Substitutions in a nanobody modelled against a mycobacterial AB hydrolase-1 domain-containing protein

The binder covers a surface made of a helical face, a neighbouring β-strand and the loop between them, where small hydrophobic side chains lie among charged ones. The target is an AB hydrolase-1 domain-containing protein from Mycobacterium, and the sequence used may be only one domain of it. The binder is a 122-residue nanobody (VHH). All structures and effects on binding are computational calls drawn from predicted interfaces, and none is measured.

Target sequence: MISNLVLVHGGGMGAWVWDQTVAALATRTDRVRCLAVDVPGCGTKRGRDTSSLDVDDIADELVREIVAVGMEHVVVVGRS

Starting binder sequence: EVQLQASGGGFVQPGGSLRLSCAASGATVSTILIGWFRQAPGKEREFVSAIDSGSRSTHYYADSVKGRFTISRDNSKNTVYLQMNSLRAEDTATYYCAWLRKSGYYYSWSYWGQGTQVTVSS

A model of the two together, with the target as the first chain:
């Protein structure tokens, strides 16, 4: 069974923080796929005006990214 | 498209050595690790060793092979090597190389080739 993981960074960071974690996981199994995302206003999404976004807007954006890579039945992993 | 060619397998007695090669050809893609997995008949494929694709060249080994196997790379030949020493019967398997591909921030082990057979027997 392949596990689909969505990795969400903590404050002041970006999707890039997950490279080492993914490397560690990948050396334990080939049965996982990972998508690391940038929260609006962070990482590759830096410089956006986020003052008008609510939780639903942020959730909708996350869902679009997950669907775009063809993942289903995902486990969301966060860190502070 | 990247294609990986694994080679260097063969028949060897216990205690012997083999060197596997993983040669890459095709377009450049962003990767995190280049690594080796192995699969014996009736068993799940398991991680063996990997090397970081960056300048730091961090080396990773499964506990079962530490001290016996050494991973290295030659960037001029676009090739990764697995030196296997002190081989044991339980090392008998088909060995596959693959890249941990990073496309944006999507990560997956990709570009699995046909593999190369290593048989350790008296």
């Amino acid at each position: 069974m392949i596990s689909n993981l969505v990795l969400v960074h903590g404050g002041g960071m970006g999707a890039w923080v997950w490279d080492q974690t993914v490397a560690a996981l990948a050396t334990r199994t080939d049965r996982v796929r990972c998508l690391a995302v940038d929260v609006p206003g962070c990482g590759t999404k830096r410089g956006r005006d986020t003052s008008s976004l609510d939780v639903d807007d942020i959730a909708d954006e996350l869902v679009r990214e997950i669907v775009a890579v063809g993942m289903e039945h995902v486990v969301v992993v966060g860190r502070s | 498209e990247v294609q990986l060619q694994a080679s260097g397998g063969g028949f060897v007695q216990p205690g012997g050595s083999l060197r596997l090669s993983c040669a890459a050809s095709g377009a450049t893609v962003s990767t995190i690790l280049i690594g080796w997995f192995r699969q014996a008949p009736g068993k799940e494929r398991e991680f063996v060793s990997a090397i970081d694709s960056g300048s730091r060249s961090t080396h990773y080994y499964a506990d079962s092979v530490k001290g016996r196997f050494t991973i290295s790379r030659d960037n001029s030949k676009n090739t990764v090597y697995l030196q296997m020493n002190s081989l044991r019967a339980e090392d008998t398997a088909t060995y596959y190389c693959a890249w941990l591909r990073k496309s944006g921030y999507y990560y997956s082990w990709s570009y699995w080739g046909q593999g190369t057979q290593v048989t350790v027997s008296s």

Residues are numbered sequentially along each chain, without an antibody numbering scheme. In the starting model, the binder's CDR3 lies along the target strand at R33 to A36 and reaches the helix running from A15 to T27, while its framework covers the end of that helix and the loop at T29 and D30. All substitutions are in the binder. Each design is compared with the baseline, the best sequence up to that point, which is initially the starting binder.

Design 1 combines Y105S, Y106S and W109Q in CDR3. Put simply, the binder is predicted to stick far less tightly. In the baseline, Y105 rests against target A15, W16 and A36, Y106 covers target R33, L35, V69 and M71, and W109 lies on target A26 and D30, hydrogen bonding to the A26 backbone. The variant cannot be placed reliably. Trading these rings for smaller polar groups probably removes much of the buried surface.

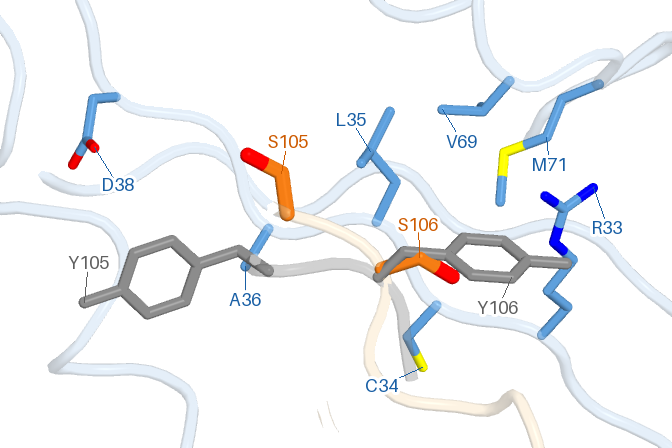
Y105S and Y106S near target R33, L35, A36 and V69, with old side chains in gray, new ones in orange and target residues in blue. Each close-up shows one of several predicted models, with close polar atoms joined by dashes; the discussion ignores those that don't recur across predictions.

Design 2 carries Y106I, S108R and W109Y. The computed binding call is a loss, and the position of the binder becomes uncertain. Baseline S108 only grazes target R33, so an arginine here could bring like charges together. The rings at binder positions 106 and 109 are also lost or reduced, so the cause cannot be singled out.

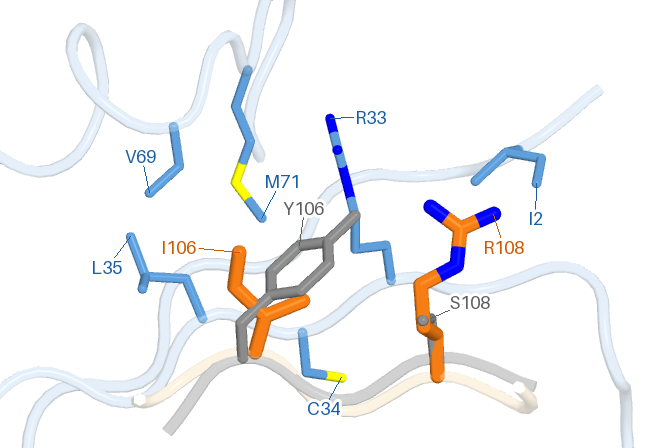
Y106I and S108R beside target R33, C34, L35 and V69.

If the binder takes on L33M, Y105F and Y107D, as in design 3, its engagement is predicted to be impaired. Binder L33, in CDR1, contacts target A23 in the baseline. Y107 spans helix and strand, lying against target D19 and V22, hydrogen bonding to D19 and pairing its backbone with target C34. No dependable arrangement emerges for the variant. An aspartate at 107 might be repelled by D19, although it is not tested alone.

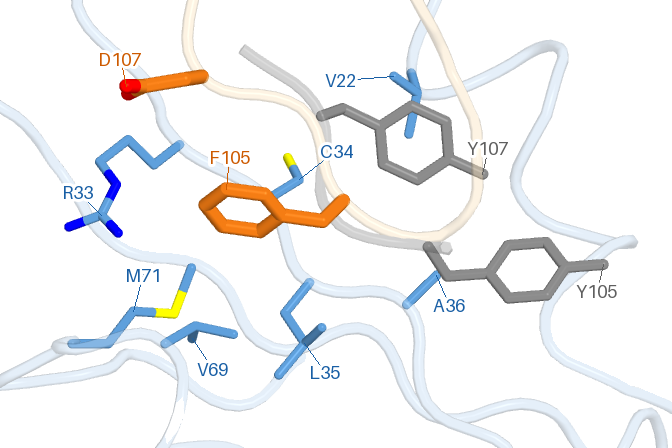
Y105F and Y107D with target V22, C34, L35 and A36.

Design 4 is the R56G, S57D and K102R variant, and its predicted affinity decreases. Binder R56 and S57, in CDR2, have no consistent target contact, whereas K102 forms a salt bridge with target D19. Arginine keeps that positive charge, yet the complex is no longer modelled with confidence. The contacts do not account for this.

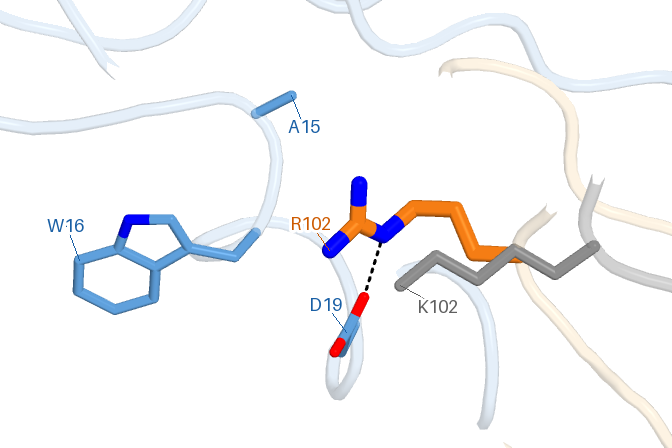
K102R near target A15, W16 and D19.

For design 5, with Y105F, Y106F and Y107M, the computational call is that binding is down. These substitutions keep the CDR3 segment hydrophobic but remove its tyrosine hydroxyls, including the one with which Y107 can hydrogen bond to target D19. That loss may contribute, but the variant's placement is too uncertain to tell.

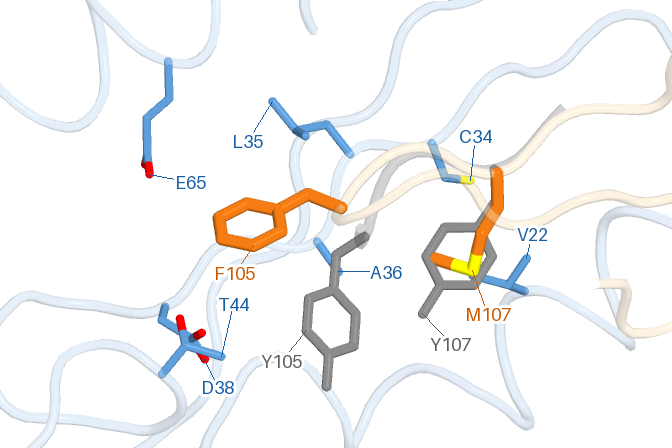
Y105F and Y107M with target V22, C34, L35 and A36.

Design 6 introduces S110P alone, which is predicted to make the binder hold the target less tightly. Binder S110 makes no lasting contact, and the variant has no well-defined binding mode. Proline restricts the backbone and removes an amide hydrogen, so it may disturb CDR3 next to W109.

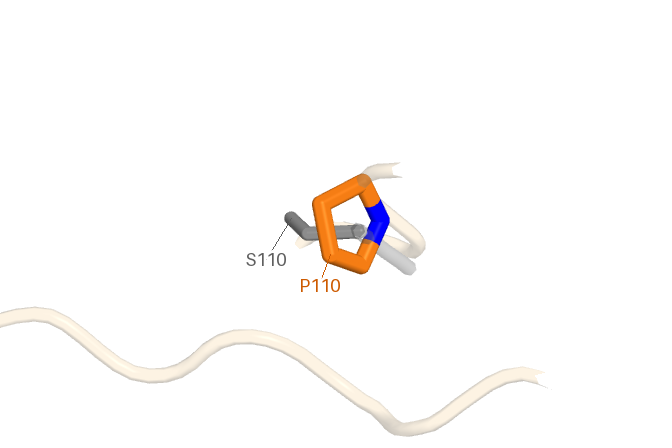
S110P, with no target residue near enough to be drawn.

In design 7, the modelled call for L100I with Y105M is a loss of binding. Baseline L100 touches target A26 on the helix, and Y105 lies against target A15, W16 and A36. A β-branched residue at 100 or a flexible chain at 105 could fit less well, but the model offers no trustworthy contacts to distinguish these possibilities.

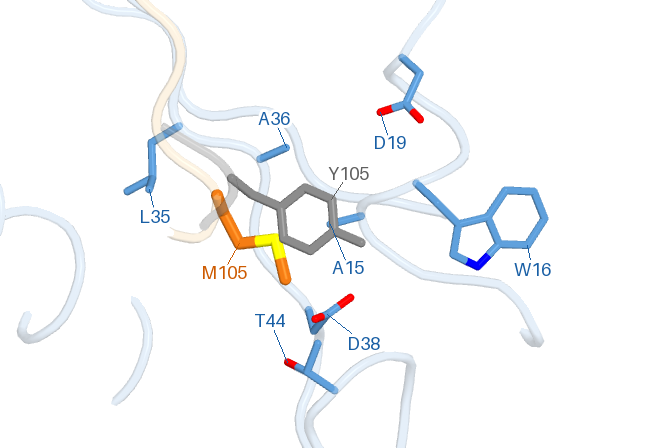
Y105M near target A15, W16, L35 and A36.

Design 8 carries Y106D, with which engagement will likely be enhanced. The tyrosine's contacts with target R33, L35, V69 and M71 give way to a salt bridge between the aspartate and R33. Because the substitution is made alone, the predicted gain belongs to it, and it suggests that pairing with this arginine is worth more than covering the hydrophobic patch beside it. This design becomes the baseline.

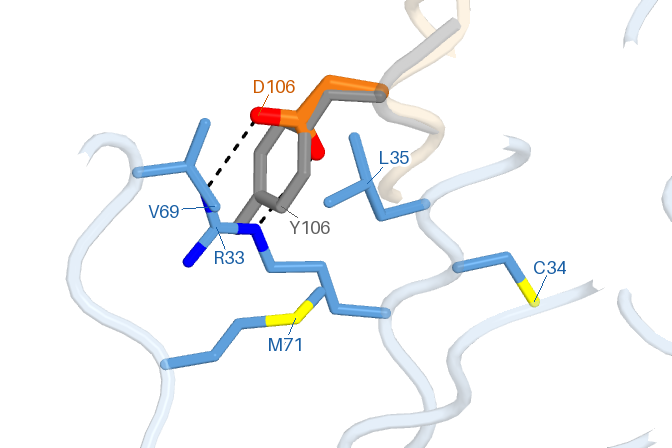
Y106D beside target R33, L35, V69 and M71.

Design 9 combines R56G and S57D with the reversion D106Y, and its computed affinity falls. The tyrosine returns to target R33, L35, V69 and M71, and the salt bridge disappears. Binder position 56 loses a marginal contact with target Q20, and 57 stays clear of the target. The result agrees with a preference for aspartate at 106, though the CDR2 substitutions may contribute.

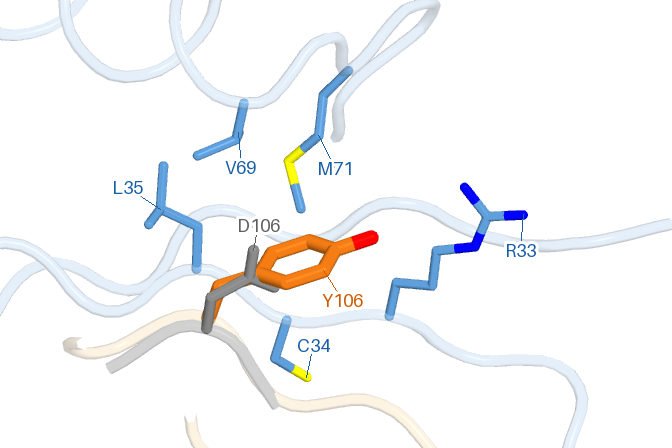
D106Y beside target R33, L35, V69 and M71.

For Y105F alone, in design 10, the prediction is that binding is sharply down. Phenylalanine keeps the contacts with target A15, W16 and A36, retains the backbone hydrogen bond to A36 and additionally reaches target T44. Chemically only a hydroxyl is lost, and the contacts leave so large a drop unexplained.

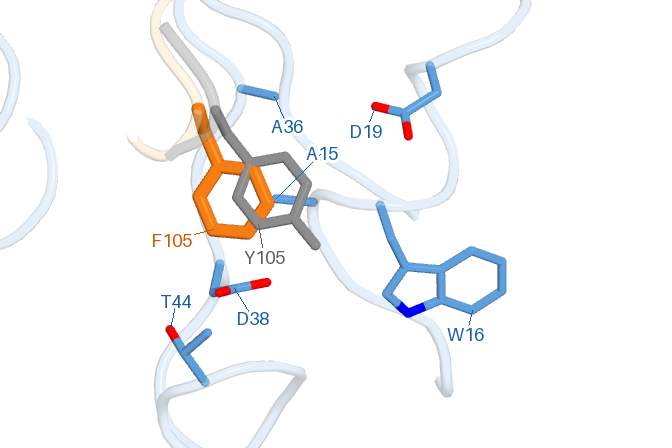
Y105F among target A15, W16, A36 and T44.

Design 11 carries Y105N, which is expected to make the binder stick much less tightly. Asparagine keeps the backbone pairing with target A36 and adds a hydrogen bond to that residue's backbone. It still touches A15 but no longer reaches W16. The added polar bond apparently cannot replace a ring lying against the tryptophan.

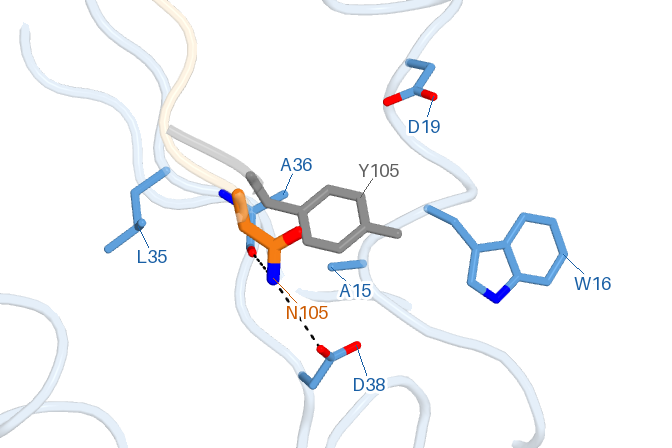
Y105N near target A15, W16 and A36.

Design 12 pairs I32Y in CDR1 with L100H in CDR3, and the computed binding call is a gain. Where I32 only brushes target A23, Y32 rests against it and hydrogen bonds to the backbone of target D19. H100 contacts target A26 as leucine does. Binder Y60 also gains contact with A23 as binder L33 loses it. The salt bridge from K102 to D19 disappears, and Y107 no longer lies against D19 but keeps its hydrogen bond. The tyrosine's longer reach to the helix is a plausible cause, although the substitutions are not separated. Both are carried into the new baseline.

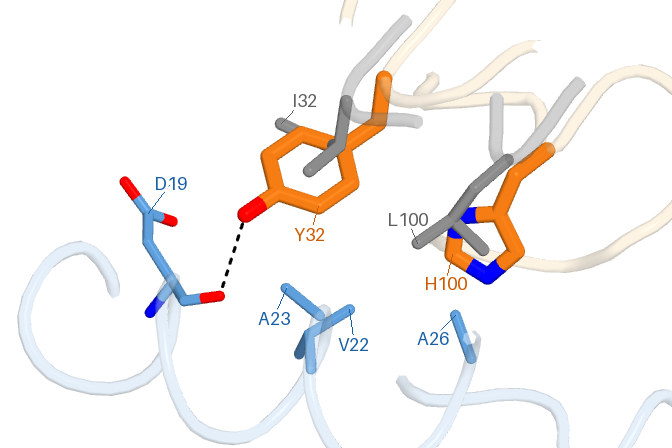
L100H and I32Y along target D19, V22, A23 and A26.

With Y105I and Y107L, in design 13, engagement is predicted to be severely impaired. I105 leaves target A15, W16 and A36 for L35 and V69, and loses the backbone bond to A36. L107 keeps the contacts with target V22 and C34, including the backbone pairing, but cannot hydrogen bond to D19. Both changes probably loosen the hold of CDR3 on the helix.

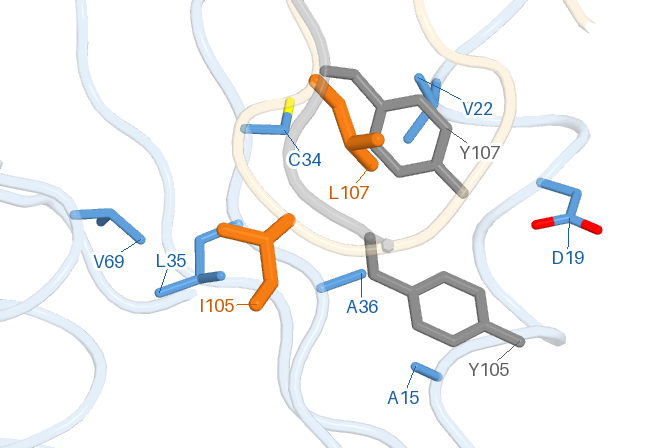
Y105I and Y107L with target A15, D19, V22, C34, L35 and V69.

Design 14 is the S103D, Y105F and S108D variant, and its predicted affinity increases. Position 103 makes no steady contact before or after, F105 reproduces the tyrosine's contacts, and D108 lies against target R33 as serine does, without a defined salt bridge. Binder D106 gains contact with target L35. Binder R101 moves close to the like-charged R33, and a salt bridge between binder E44 and target R31 is lost. Extra negative charge near R33 may help, but no substitution is isolated. Since Y105F alone gives a large predicted loss in design 10, its effect appears to depend on the surrounding sequence. This design becomes the baseline.

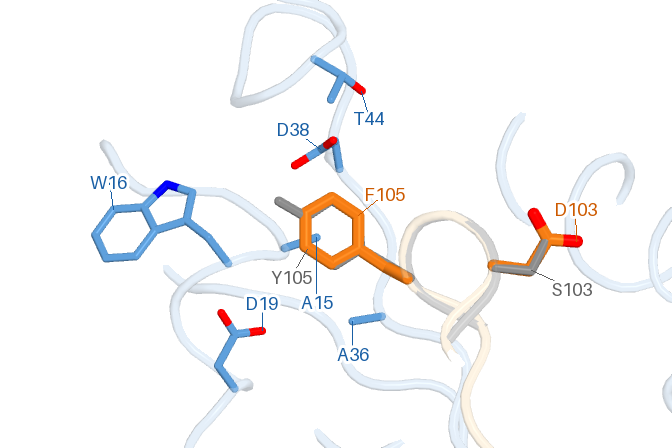
Y105F and S103D near target A15, W16, D19 and A36.

For design 15, with R101I, F105T and Y107D, the modelled call is that binding is far down, and the binder cannot be positioned with confidence. R101I removes a positive charge near target R33, which might in itself be helpful. However, the rings at binder positions 105 and 107 are both lost, and an acid replaces the residue that bonds to target D19. These changes probably dominate.

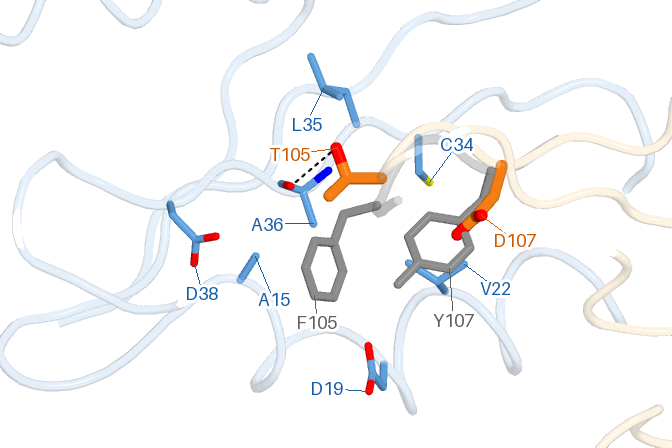
F105T and Y107D near target A15, D19, V22, C34 and A36.

Design 16 combines L33P, F105N and D108S, and the binder is predicted to grip far less tightly. P33 loses a faint contact with target A26. N105 hydrogen bonds to the backbone of target A36 but gives up A15 and W16, while S108 still touches target R33. Binder Y107 loses its bond to target D19, and D106 its contact with L35. The return of the salt bridge from binder E44 to target R31, and the withdrawal of binder R101 from R33, do not compensate. The outcome resembles that of the asparagine in design 11.

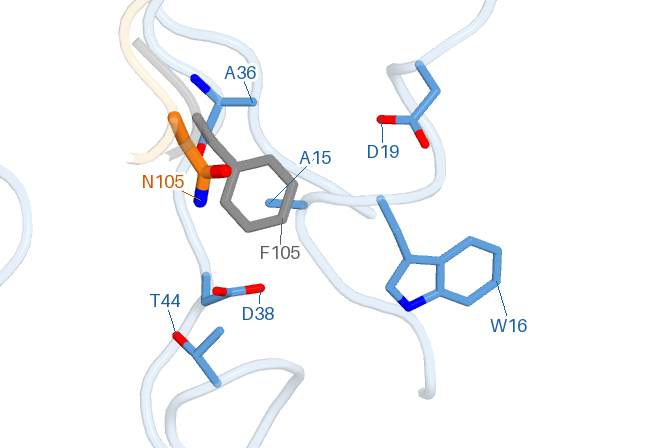
F105N near target A15, W16 and A36.

In design 17, the computed call for F105V is a large loss. Valine preserves the backbone bond to target A36 but contacts L35 and A36 rather than reaching A15 and W16. Binder D106 loses L35, and binder E44 regains its salt bridge with target R31. A short hydrophobic side chain seems unable to span the gap between strand and helix.

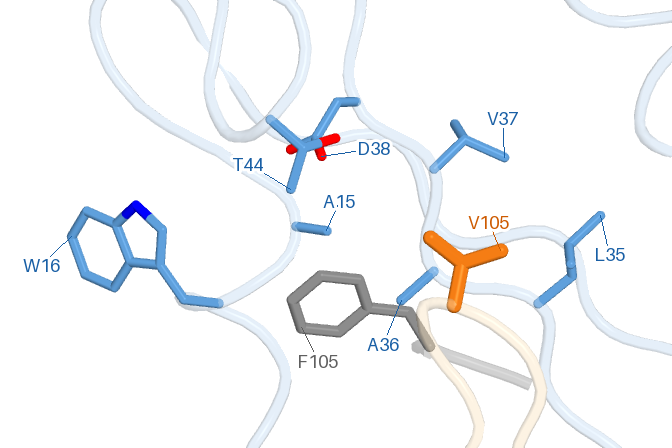
F105V with target A15, W16, L35 and A36.

If the binder takes on F105W and D108W, as in design 18, its engagement will likely be greatly impaired. W105 retains the contacts with target A15, W16 and A36 and the backbone bond, and W108 lies against target R33. Binder D106 again loses L35, E44 regains target R31, and R101 moves away from R33. The added bulk or the loss of negative charge could be responsible, but the contacts do not settle it.

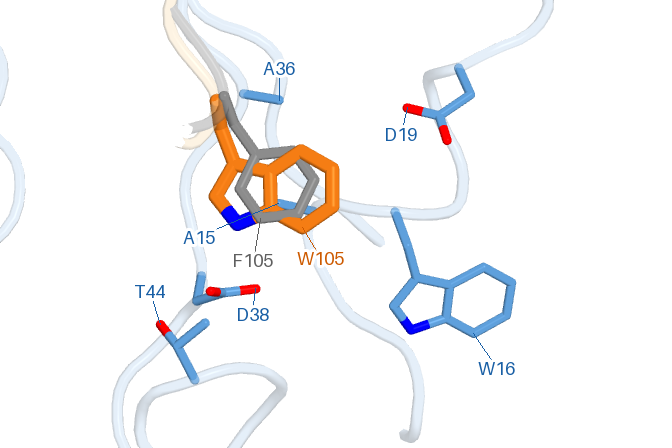
F105W among target A15, W16 and A36.

Design 14 is the best overall, carrying I32Y, L100H, S103D, Y105F, Y106D and S108D. Its predicted binding is far better than that of the starting binder, although its interface is modelled with only moderate confidence.

Final binder sequence: EVQLQASGGGFVQPGGSLRLSCAASGATVSTYLIGWFRQAPGKEREFVSAIDSGSRSTHYYADSVKGRFTISRDNSKNTVYLQMNSLRAEDTATYYCAWHRKDGFDYDWSYWGQGTQVTVSS

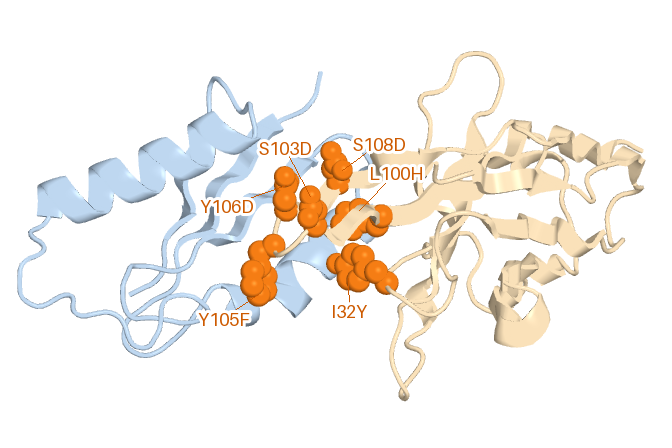
The final complex, with the target in pale blue, the binder in pale orange and side chains that differ from the start as orange spheres.

The predictions favor a CDR3 whose backbone pairs with the target strand at C34 and A36. Binder position 105 does best with a six-membered aromatic ring against target A15 and W16, with the choice of tyrosine or phenylalanine depending on context. Position 106 favors an aspartate paired with target R33, the only gain traced to a single substitution. Tyrosine at 107 links target D19, V22 and C34, and W109 covers A26 and D30, though neither is varied alone. In the framework, binder F37, F47, Y60 and W112 supply aromatic contacts across target A23, T27, T29 and D30, and R45 forms a salt bridge with D30, but these positions are untested. Y32, H100, D103 and D108 are supported only in combination, and the contacts of Y32 are not among the steady ones in the final model. The predictions argue against small or aliphatic residues at 105 and proline at 110 and, less directly, against an acid at 107 or arginine or tryptophan at 108.